# Substitutions in a nanobody against Hyphomonas EthD

A tryptophan set among glutamates marked the binding site on the target, the ethyl tert-butyl ether degradation protein EthD from Hyphomonas. The binder was a 113-residue nanobody. All structures and binding effects here are model predictions, not experimental findings.

Target sequence: MERYCFIIITVGPDEEDDEYREWYECQHMPDVLDVPGFVSAQRFRLQKAHENMRQYLTLFEIDTDDLDAVMKELRQRAGTNLMPLIKGAGQQTINRLVGRAVTPLLTSAP

Starting nanobody: EVQLVESGGGVVQPGGSLRLSCVASRITDGKGLRAWYRQTPGNQRDWLATIYSGGSTTYADSVKGRFTVSRDNAKNTVYLQMNSLRPEDTALYYCRDGPGSYWGQGTLVTVSS

Structure prediction before any mutation:
């Protein structure tokens, strides 16, 4: 078993309307977590505010002995009733990154 | 934290109708996205319908035209109206709310003669 991160960075030029954000946070992230191998998800609003554009980072963590199988299953579910997609879903994505953990998870325990 | 309670399930004949309810208890604005899913034994949850906070709706092809999702914000409740029910609609029906992936316990719908 190895730990991986899967990072999605999205940008939204408009301040407003957030059917995309609602879908992403309330439907899509949970559907991705249902893919075997995914173990956690958290979405962050990026704090570099010298631009007028909203940027978000979604961090997924994966535990698997076969990352290719996990990613294949993700691709197979996308757009099906296991993982419905909002219209235009891919157009806000500006980066996708995958990394393998090279340290254990370190925490600040009390 | 949000608890969701589905209700309205039961036994109905083919061609019949049921209306399911999903009530959010505890403090929530009740205005966010809600979605309906169903599950049969040995299978994964299958998405059916979504209602967004702005009121727009989307449906899986298998239920489009037969099922309608609606919302009553004053009651913090989302409904699924199911018409022209078929034996294949027999399942445990769930609703989902919130970014924390909150699910109810489900309400059972059985369609049989």
């Amino acid at each position: 078993m190895e730990r991986y991160c899967f990072i999605i960075i999205t940008v939204g030029p408009d301040e407003e309307d957030d059917e995309y954000r609602e879908w992403y946070e309330c439907q899509h992230m949970p559907d991705v977590l249902d893919v075997p191998g995914f173990v956690s998800a958290q979405r962050f609003r990026l704090q570099k505010a010298h631009e007028n554009m909203r940027q978000y980072l979604t961090l997924f963590e994966i535990d698997t002995d076969d990352l290719d199988a996990v990613m294949k299953e993700l691709r197979q579910r996308a757009g099906t009733n296991l993982m419905p997609l909002i219209k235009g879903a891919g157009q806000q994505t500006i980066n996708r990154l995958v990394g393998r953990a090279v340290t254990p998870l370190l925490t600040s325990a009390p | 934290e949000v608890q969701l309670v589905e209700s309205g399930g039961g036994v109905v004949q083919p061609g019949g109708s049921l209306r399911l309810s999903c009530v959010a208890s505890r403090i929530t604005d009740g205005k966010g996205l809600r979605a309906w899913y169903r599950q049969t034994p040995g299978n994964q949850r299958d998405w059916l319908a979504t209602i967004y906070s702005g009121g727009s709706t989307t449906y899986a092809d298998s239920v489009k035209g037969r099922f309608t999702v609606s919302r009553d914000n004053a009651k913090n409740t989302v409904y699924l109206q199911m018409n022209s029910l078929r034996p294949e609609d027999t399942a445990l029906y769930y609703c989902r709310d919130g970014p924390g992936s909150y699910w109810g316990q489900g309400t059972l719908v059985t369609v049989s003669s």

Numbering is sequential along each chain, with no antibody scheme applied. Substitutions are always in the binder, and the starting design served as the initial running best.

## Trial 1: S53Y + S56K

As a variant of the running best, S53Y + S56K was predicted to be a far weaker binder. In CDR2, S53 had hydrogen-bonded to target E22 through both backbone and side chain, whereas Y53 kept only the backbone bond. K56 replaced a hydrogen bond to target E19 with packing and a salt bridge, but charge pairing did not rescue the variant.

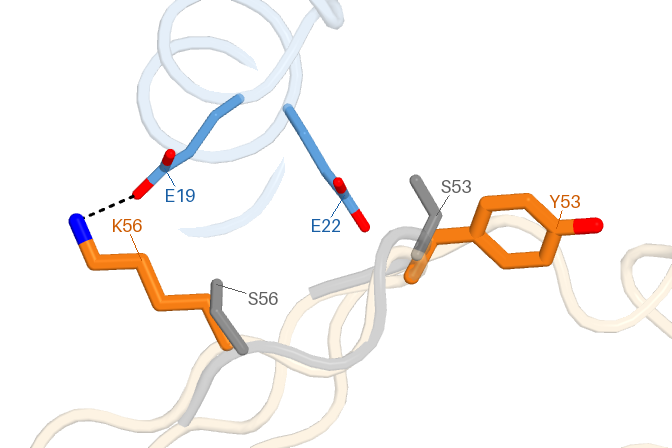
S53Y + S56K beside target E19 and E22, with old side chains gray, new ones orange and target residues blue. These views use one predicted model apiece and draw its polar contacts as dashes; the text follows the consensus of the predictions, so the two can differ.

## Trial 2: S56Y + R96H

The S56Y + R96H mutant showed greatly diminished predicted binding. In CDR3, R96 had formed a salt bridge with target D31 and a hydrogen bond to the target Q27 backbone. The shorter, mostly neutral histidine only grazed target C26 and P30. Y56 rested against target E19 without the serine's hydrogen bond, so both positions gave up polar contacts.

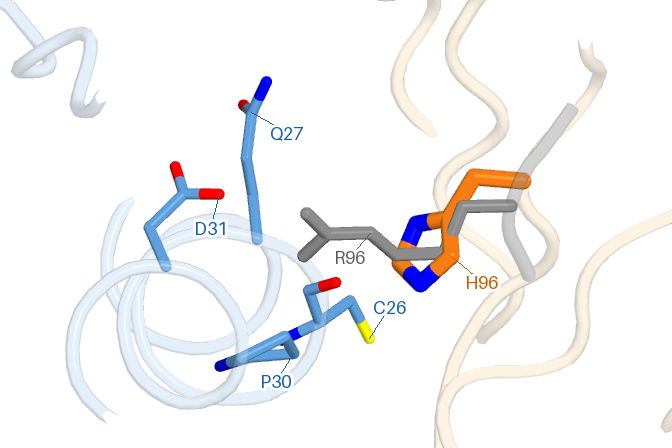
R96H with target C26, Q27, P30 and D31.

## Trial 3: L33Y + Y52R

Relative to the running best, L33Y + Y52R seemed to strongly disfavor complex formation in the model. Binder L33, in CDR1, had packed against target E22 and C26, with a backbone hydrogen bond to E22. Y52, in CDR2, had covered target E19, E22 and W23. The variant could not be placed reliably, so its contacts were unknown.

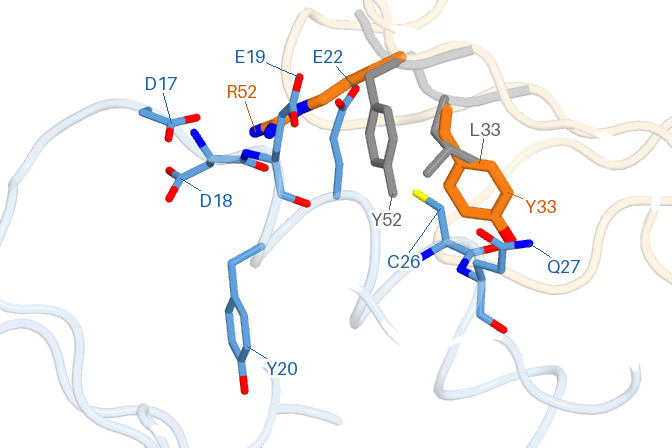
L33Y + Y52R laid onto the earlier design's pose, near target E19, E22 and C26.

## Trial 4: L33N + Y52M

According to the prediction, L33N + Y52M made the binder much worse at holding the target. Again, no trustworthy pose emerged. A polar amide replaced the leucine and a flexible chain replaced the ring, either of which might have loosened packing along the target helix.

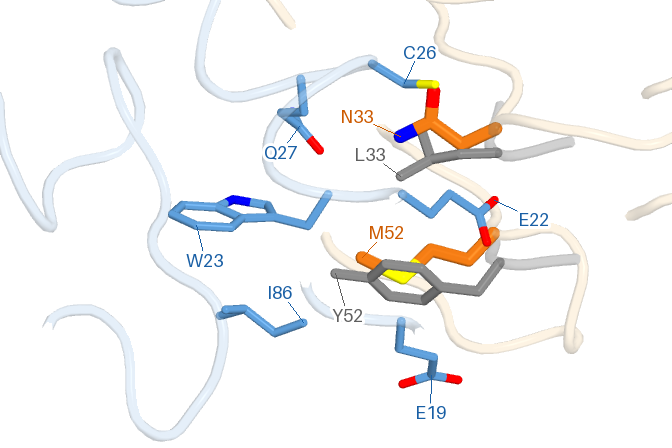
L33N + Y52M with target E19, E22, W23 and C26.

## Trial 5: Y52L + S53W

Y52L + S53W gave a weaker predicted binder than the running best. L52 still lay against target E19 and E22 but no longer reached W23. W53, like the earlier tyrosine, retained only the backbone bond to target E22. In the framework, Y37 and W47 also lost their hydrogen bonds to target Q27 and N81, respectively.

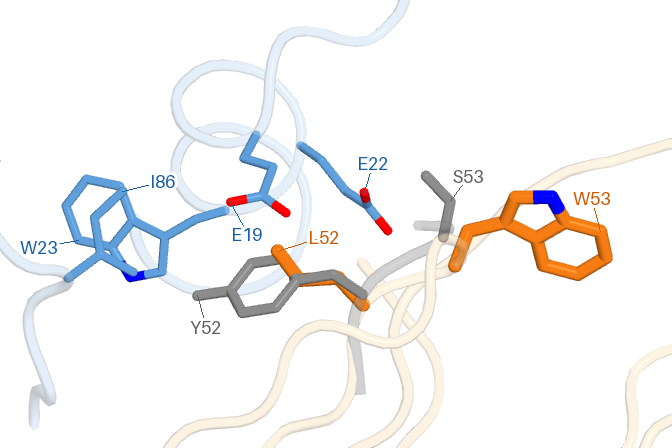
Y52L + S53W with target E19, E22 and W23.

## Trial 6: A35D + G98T

With A35D + G98T, computed binding fell sharply. A35 in CDR1 and G98 in CDR3 had only brushed target Q27 and C26, respectively, and the variant's pose was too uncertain to interpret. An added carboxylate facing an acidic helix could have been unfavorable, as could a branched residue replacing glycine.

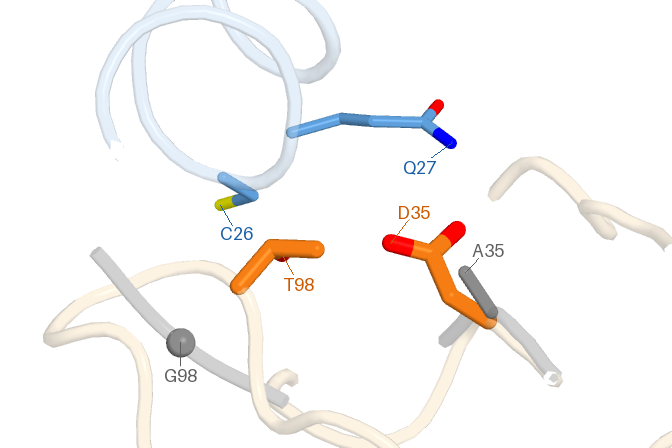
A35D + G98T laid onto the earlier design's pose, beside target C26 and Q27.

## Trial 7: P99K + S101N

P99K + S101N appeared to favor complex formation in the model and became the running best. In CDR3, K99 made less contact with target C26 than the proline had, while N101 packed on target P30, which the serine had scarcely reached. Binder R96 gained a hydrogen bond to the P30 backbone, although Y37 lost its bond to target Q27. The loop may have settled better around P30, but neither substitution was tested alone.

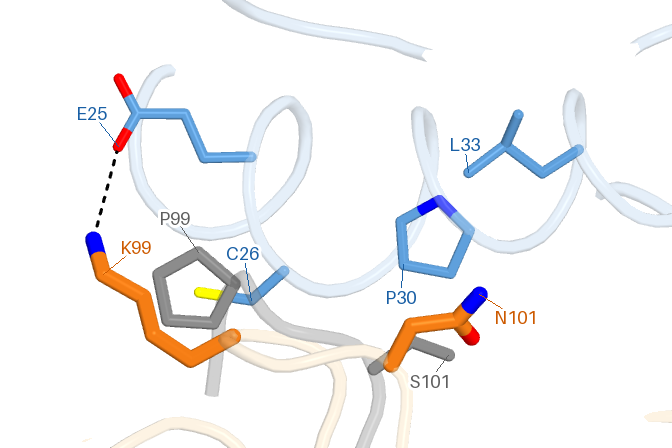
P99K + S101N with target E25, C26 and P30.

## Trial 8: Y52W + S56R

By the prediction, Y52W + S56R left the binder about as good at holding the target, and it was not kept. W52 covered target E19, E22 and W23 as the tyrosine had, suggesting that another aromatic ring could serve. R56 exchanged the hydrogen bond to target E19 for a salt bridge, with no net benefit for the pair.

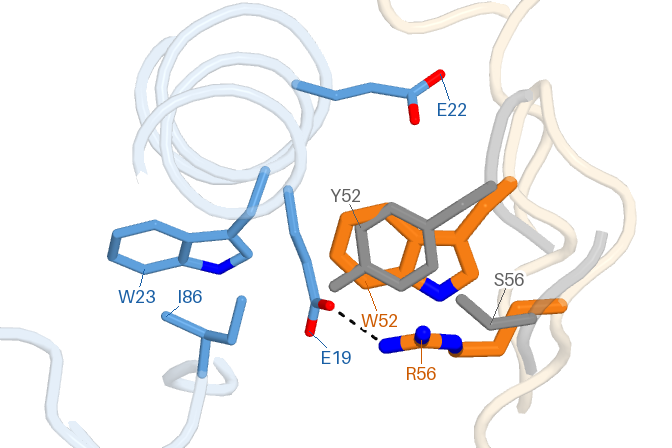
Y52W + S56R with target E19, E22 and W23.

## Trial 9: R96S + N101K

As a variant of the running best, R96S + N101K was expected to bind far more weakly. R96 had been packing on target P30, bonding to its backbone and forming salt bridges with target D31 and D34. Neither S96 nor K101 kept any lasting contact, and hydrogen bonds from binder L33 and Y37 disappeared too. The lysine evidently could not replace the arginine's charge from its own position.

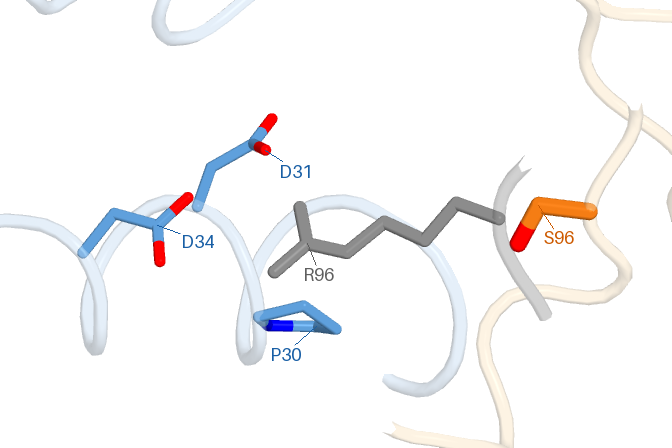
R96S with target P30, D31 and D34.

## Trial 10: L33I + G98S

Predicted binding was diminished in the L33I + G98S mutant. I33 still packed on target E22 and C26, but lost the backbone bond to E22 and the contact that leucine was making with target Q27. Branching closer to the backbone may have fitted less well. S98 merely skimmed target C26, and binder R96 lost its bond to target P30.

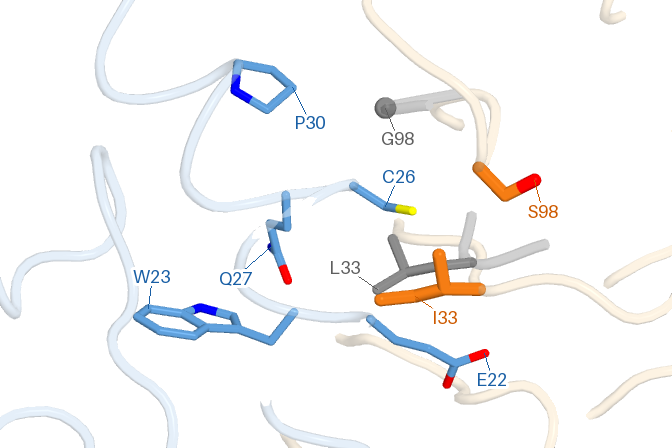
L33I + G98S with target E22, C26, Q27 and P30.

## Trial 11: S53H + R96Y

Relative to the running best, S53H + R96Y was computed to disfavor complex formation. H53 was another bulky replacement that lacked serine's side-chain bond to target E22. Y96 hydrogen-bonded to the target C26 backbone but, being uncharged, could not maintain the salt bridges to target D31 and D34.

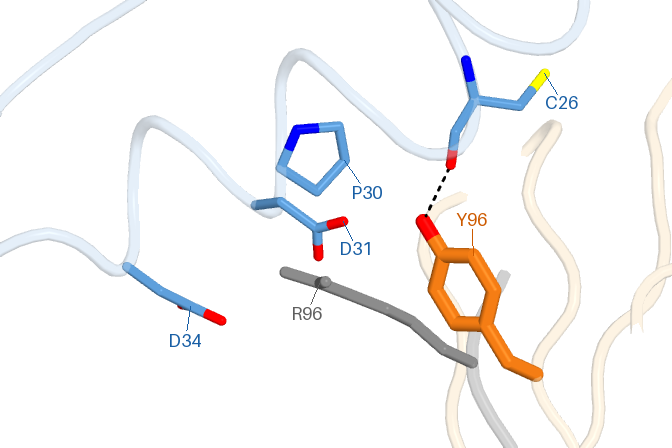
R96Y with target C26, P30, D31 and D34.

## Trial 12: A35I + N101G

According to the prediction, A35I + N101G made the binder no better or worse at holding the target, and the running best stood. I35 packed against target Q27, while G101 gave up target P30. Binder D46 and R96 gained hydrogen bonds, and binder L33 and Y37 lost theirs to target E22 and D31. These changes may have offset one another.

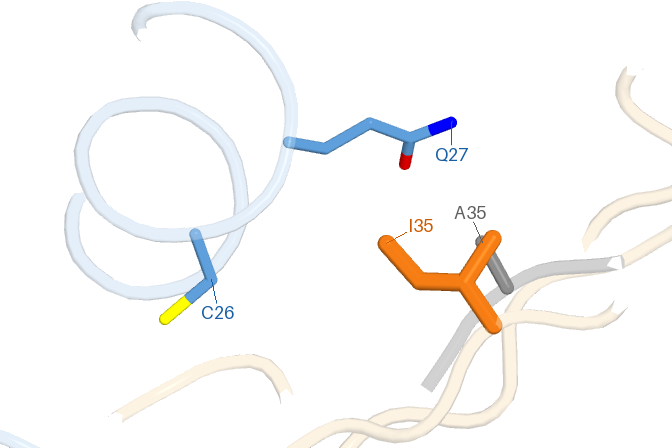
A35I beside target C26 and Q27.

## Trial 13: Y52K + R96S

Y52K + R96S yielded a much weaker predicted binder, with no dependable pose. It removed both the ring over target W23 and the arginine paired with target D31 and D34, so their separate costs could not be judged.

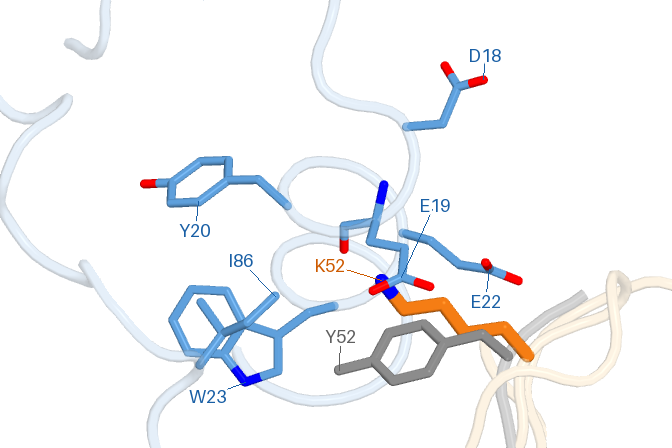
Y52K laid onto the earlier design's pose, near target E19, E22 and W23.

## Trial 14: L33I + Y52R

For L33I + Y52R, modelled binding was greatly reduced. I33 again lacked the backbone bond to target E22 and the packing on Q27. R52 lay against target E19 and formed a salt bridge with it, but left E22 and W23 uncovered. Despite the nearby acids, this spot seemed to suit a broad ring better than a positive charge.

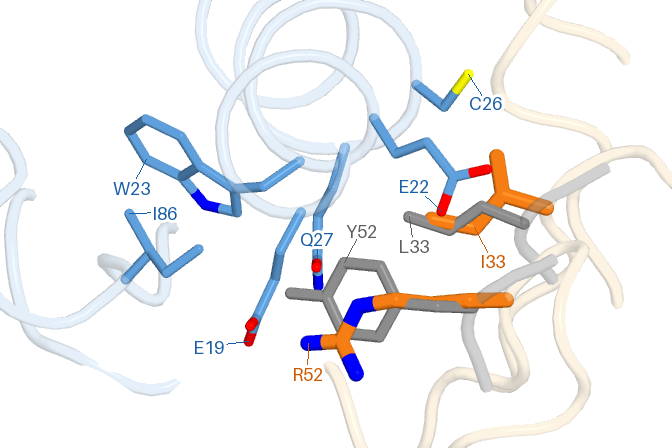
L33I + Y52R with target E19, E22, W23, C26 and Q27.

## Trial 15: G30S + Y52F

G30S + Y52F was predicted to favor complex formation and became the running best. F52 retained the packing on target E19, E22 and W23, so the tyrosine hydroxyl appeared dispensable. Position 30, in CDR1, made no persistent contact as either glycine or serine. The contacts did not explain the gain or show which substitution supplied it.

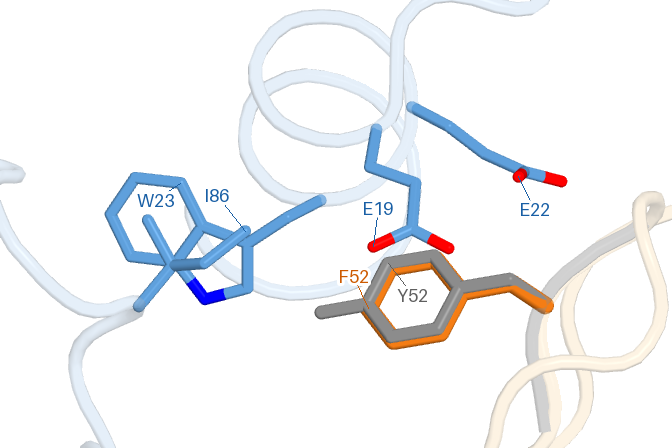
Y52F with target E19, E22 and W23.

## Trial 16: L33I + S56N

In the prediction, L33I + S56N made the binder worse at holding the target. N56 preserved the hydrogen bond to target E19 and added packing, while I33 lost the same contacts with target E22 and Q27 as before. That pattern cast suspicion on the isoleucine, although it was never tested alone.

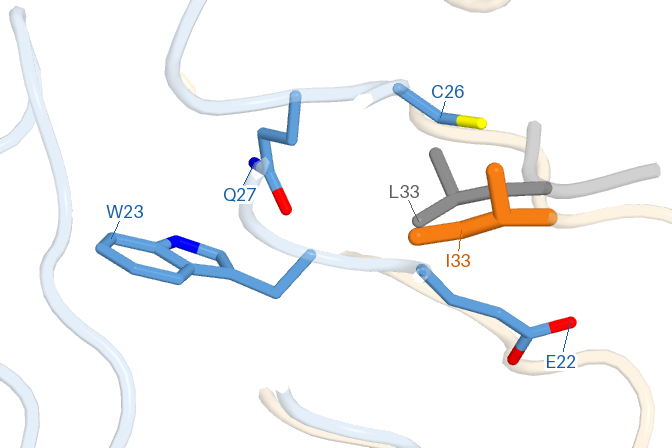
L33I with target E22, C26 and Q27.

## The final design

The overall best came from trial 15 and carried G30S + Y52F + P99K + S101N. It was predicted to bind far better than the start, with a confidently modelled interface.

Final nanobody: EVQLVESGGGVVQPGGSLRLSCVASRITDSKGLRAWYRQTPGNQRDWLATIFSGGSTTYADSVKGRFTVSRDNAKNTVYLQMNSLRPEDTALYYCRDGKGNYWGQGTLVTVSS

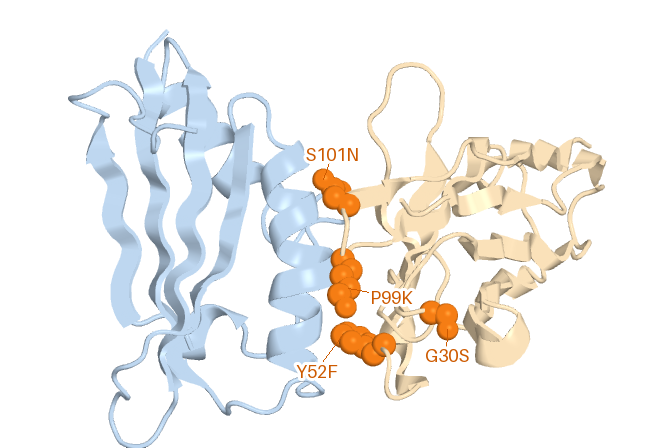
The final complex, with the target pale blue, the binder pale orange and side chains that differ from the start as orange spheres.

## What the target wanted

The predictions favored an aromatic ring at binder position 52, spanning target E19, E22 and W23, and arginine at 96, reaching target P30, D31 and D34. They also favored leucine at 33 against target E22, C26 and Q27, and serine at 53 bonding to E22. Position 56 engaged target E19, with serine retained and arginine tolerated alongside binder W52. K99 and N101 helped as a pair, though the asparagine's packing on target P30 did not seem essential.

Unchanged residues completed the interface: binder Y37 and T50 bonded to target D31 and Q27, while binder Q44, D46 and W47 met target R77, N81, L82 and P84.

Because substitutions came in pairs, single-position preferences remain inferences. The predictions argued against non-aromatic residues at 52, bulky ones at 53, replacing binder L33 or R96, and A35D + G98T. Although the site was acidic, new salt bridges to target E19 never came with a predicted gain.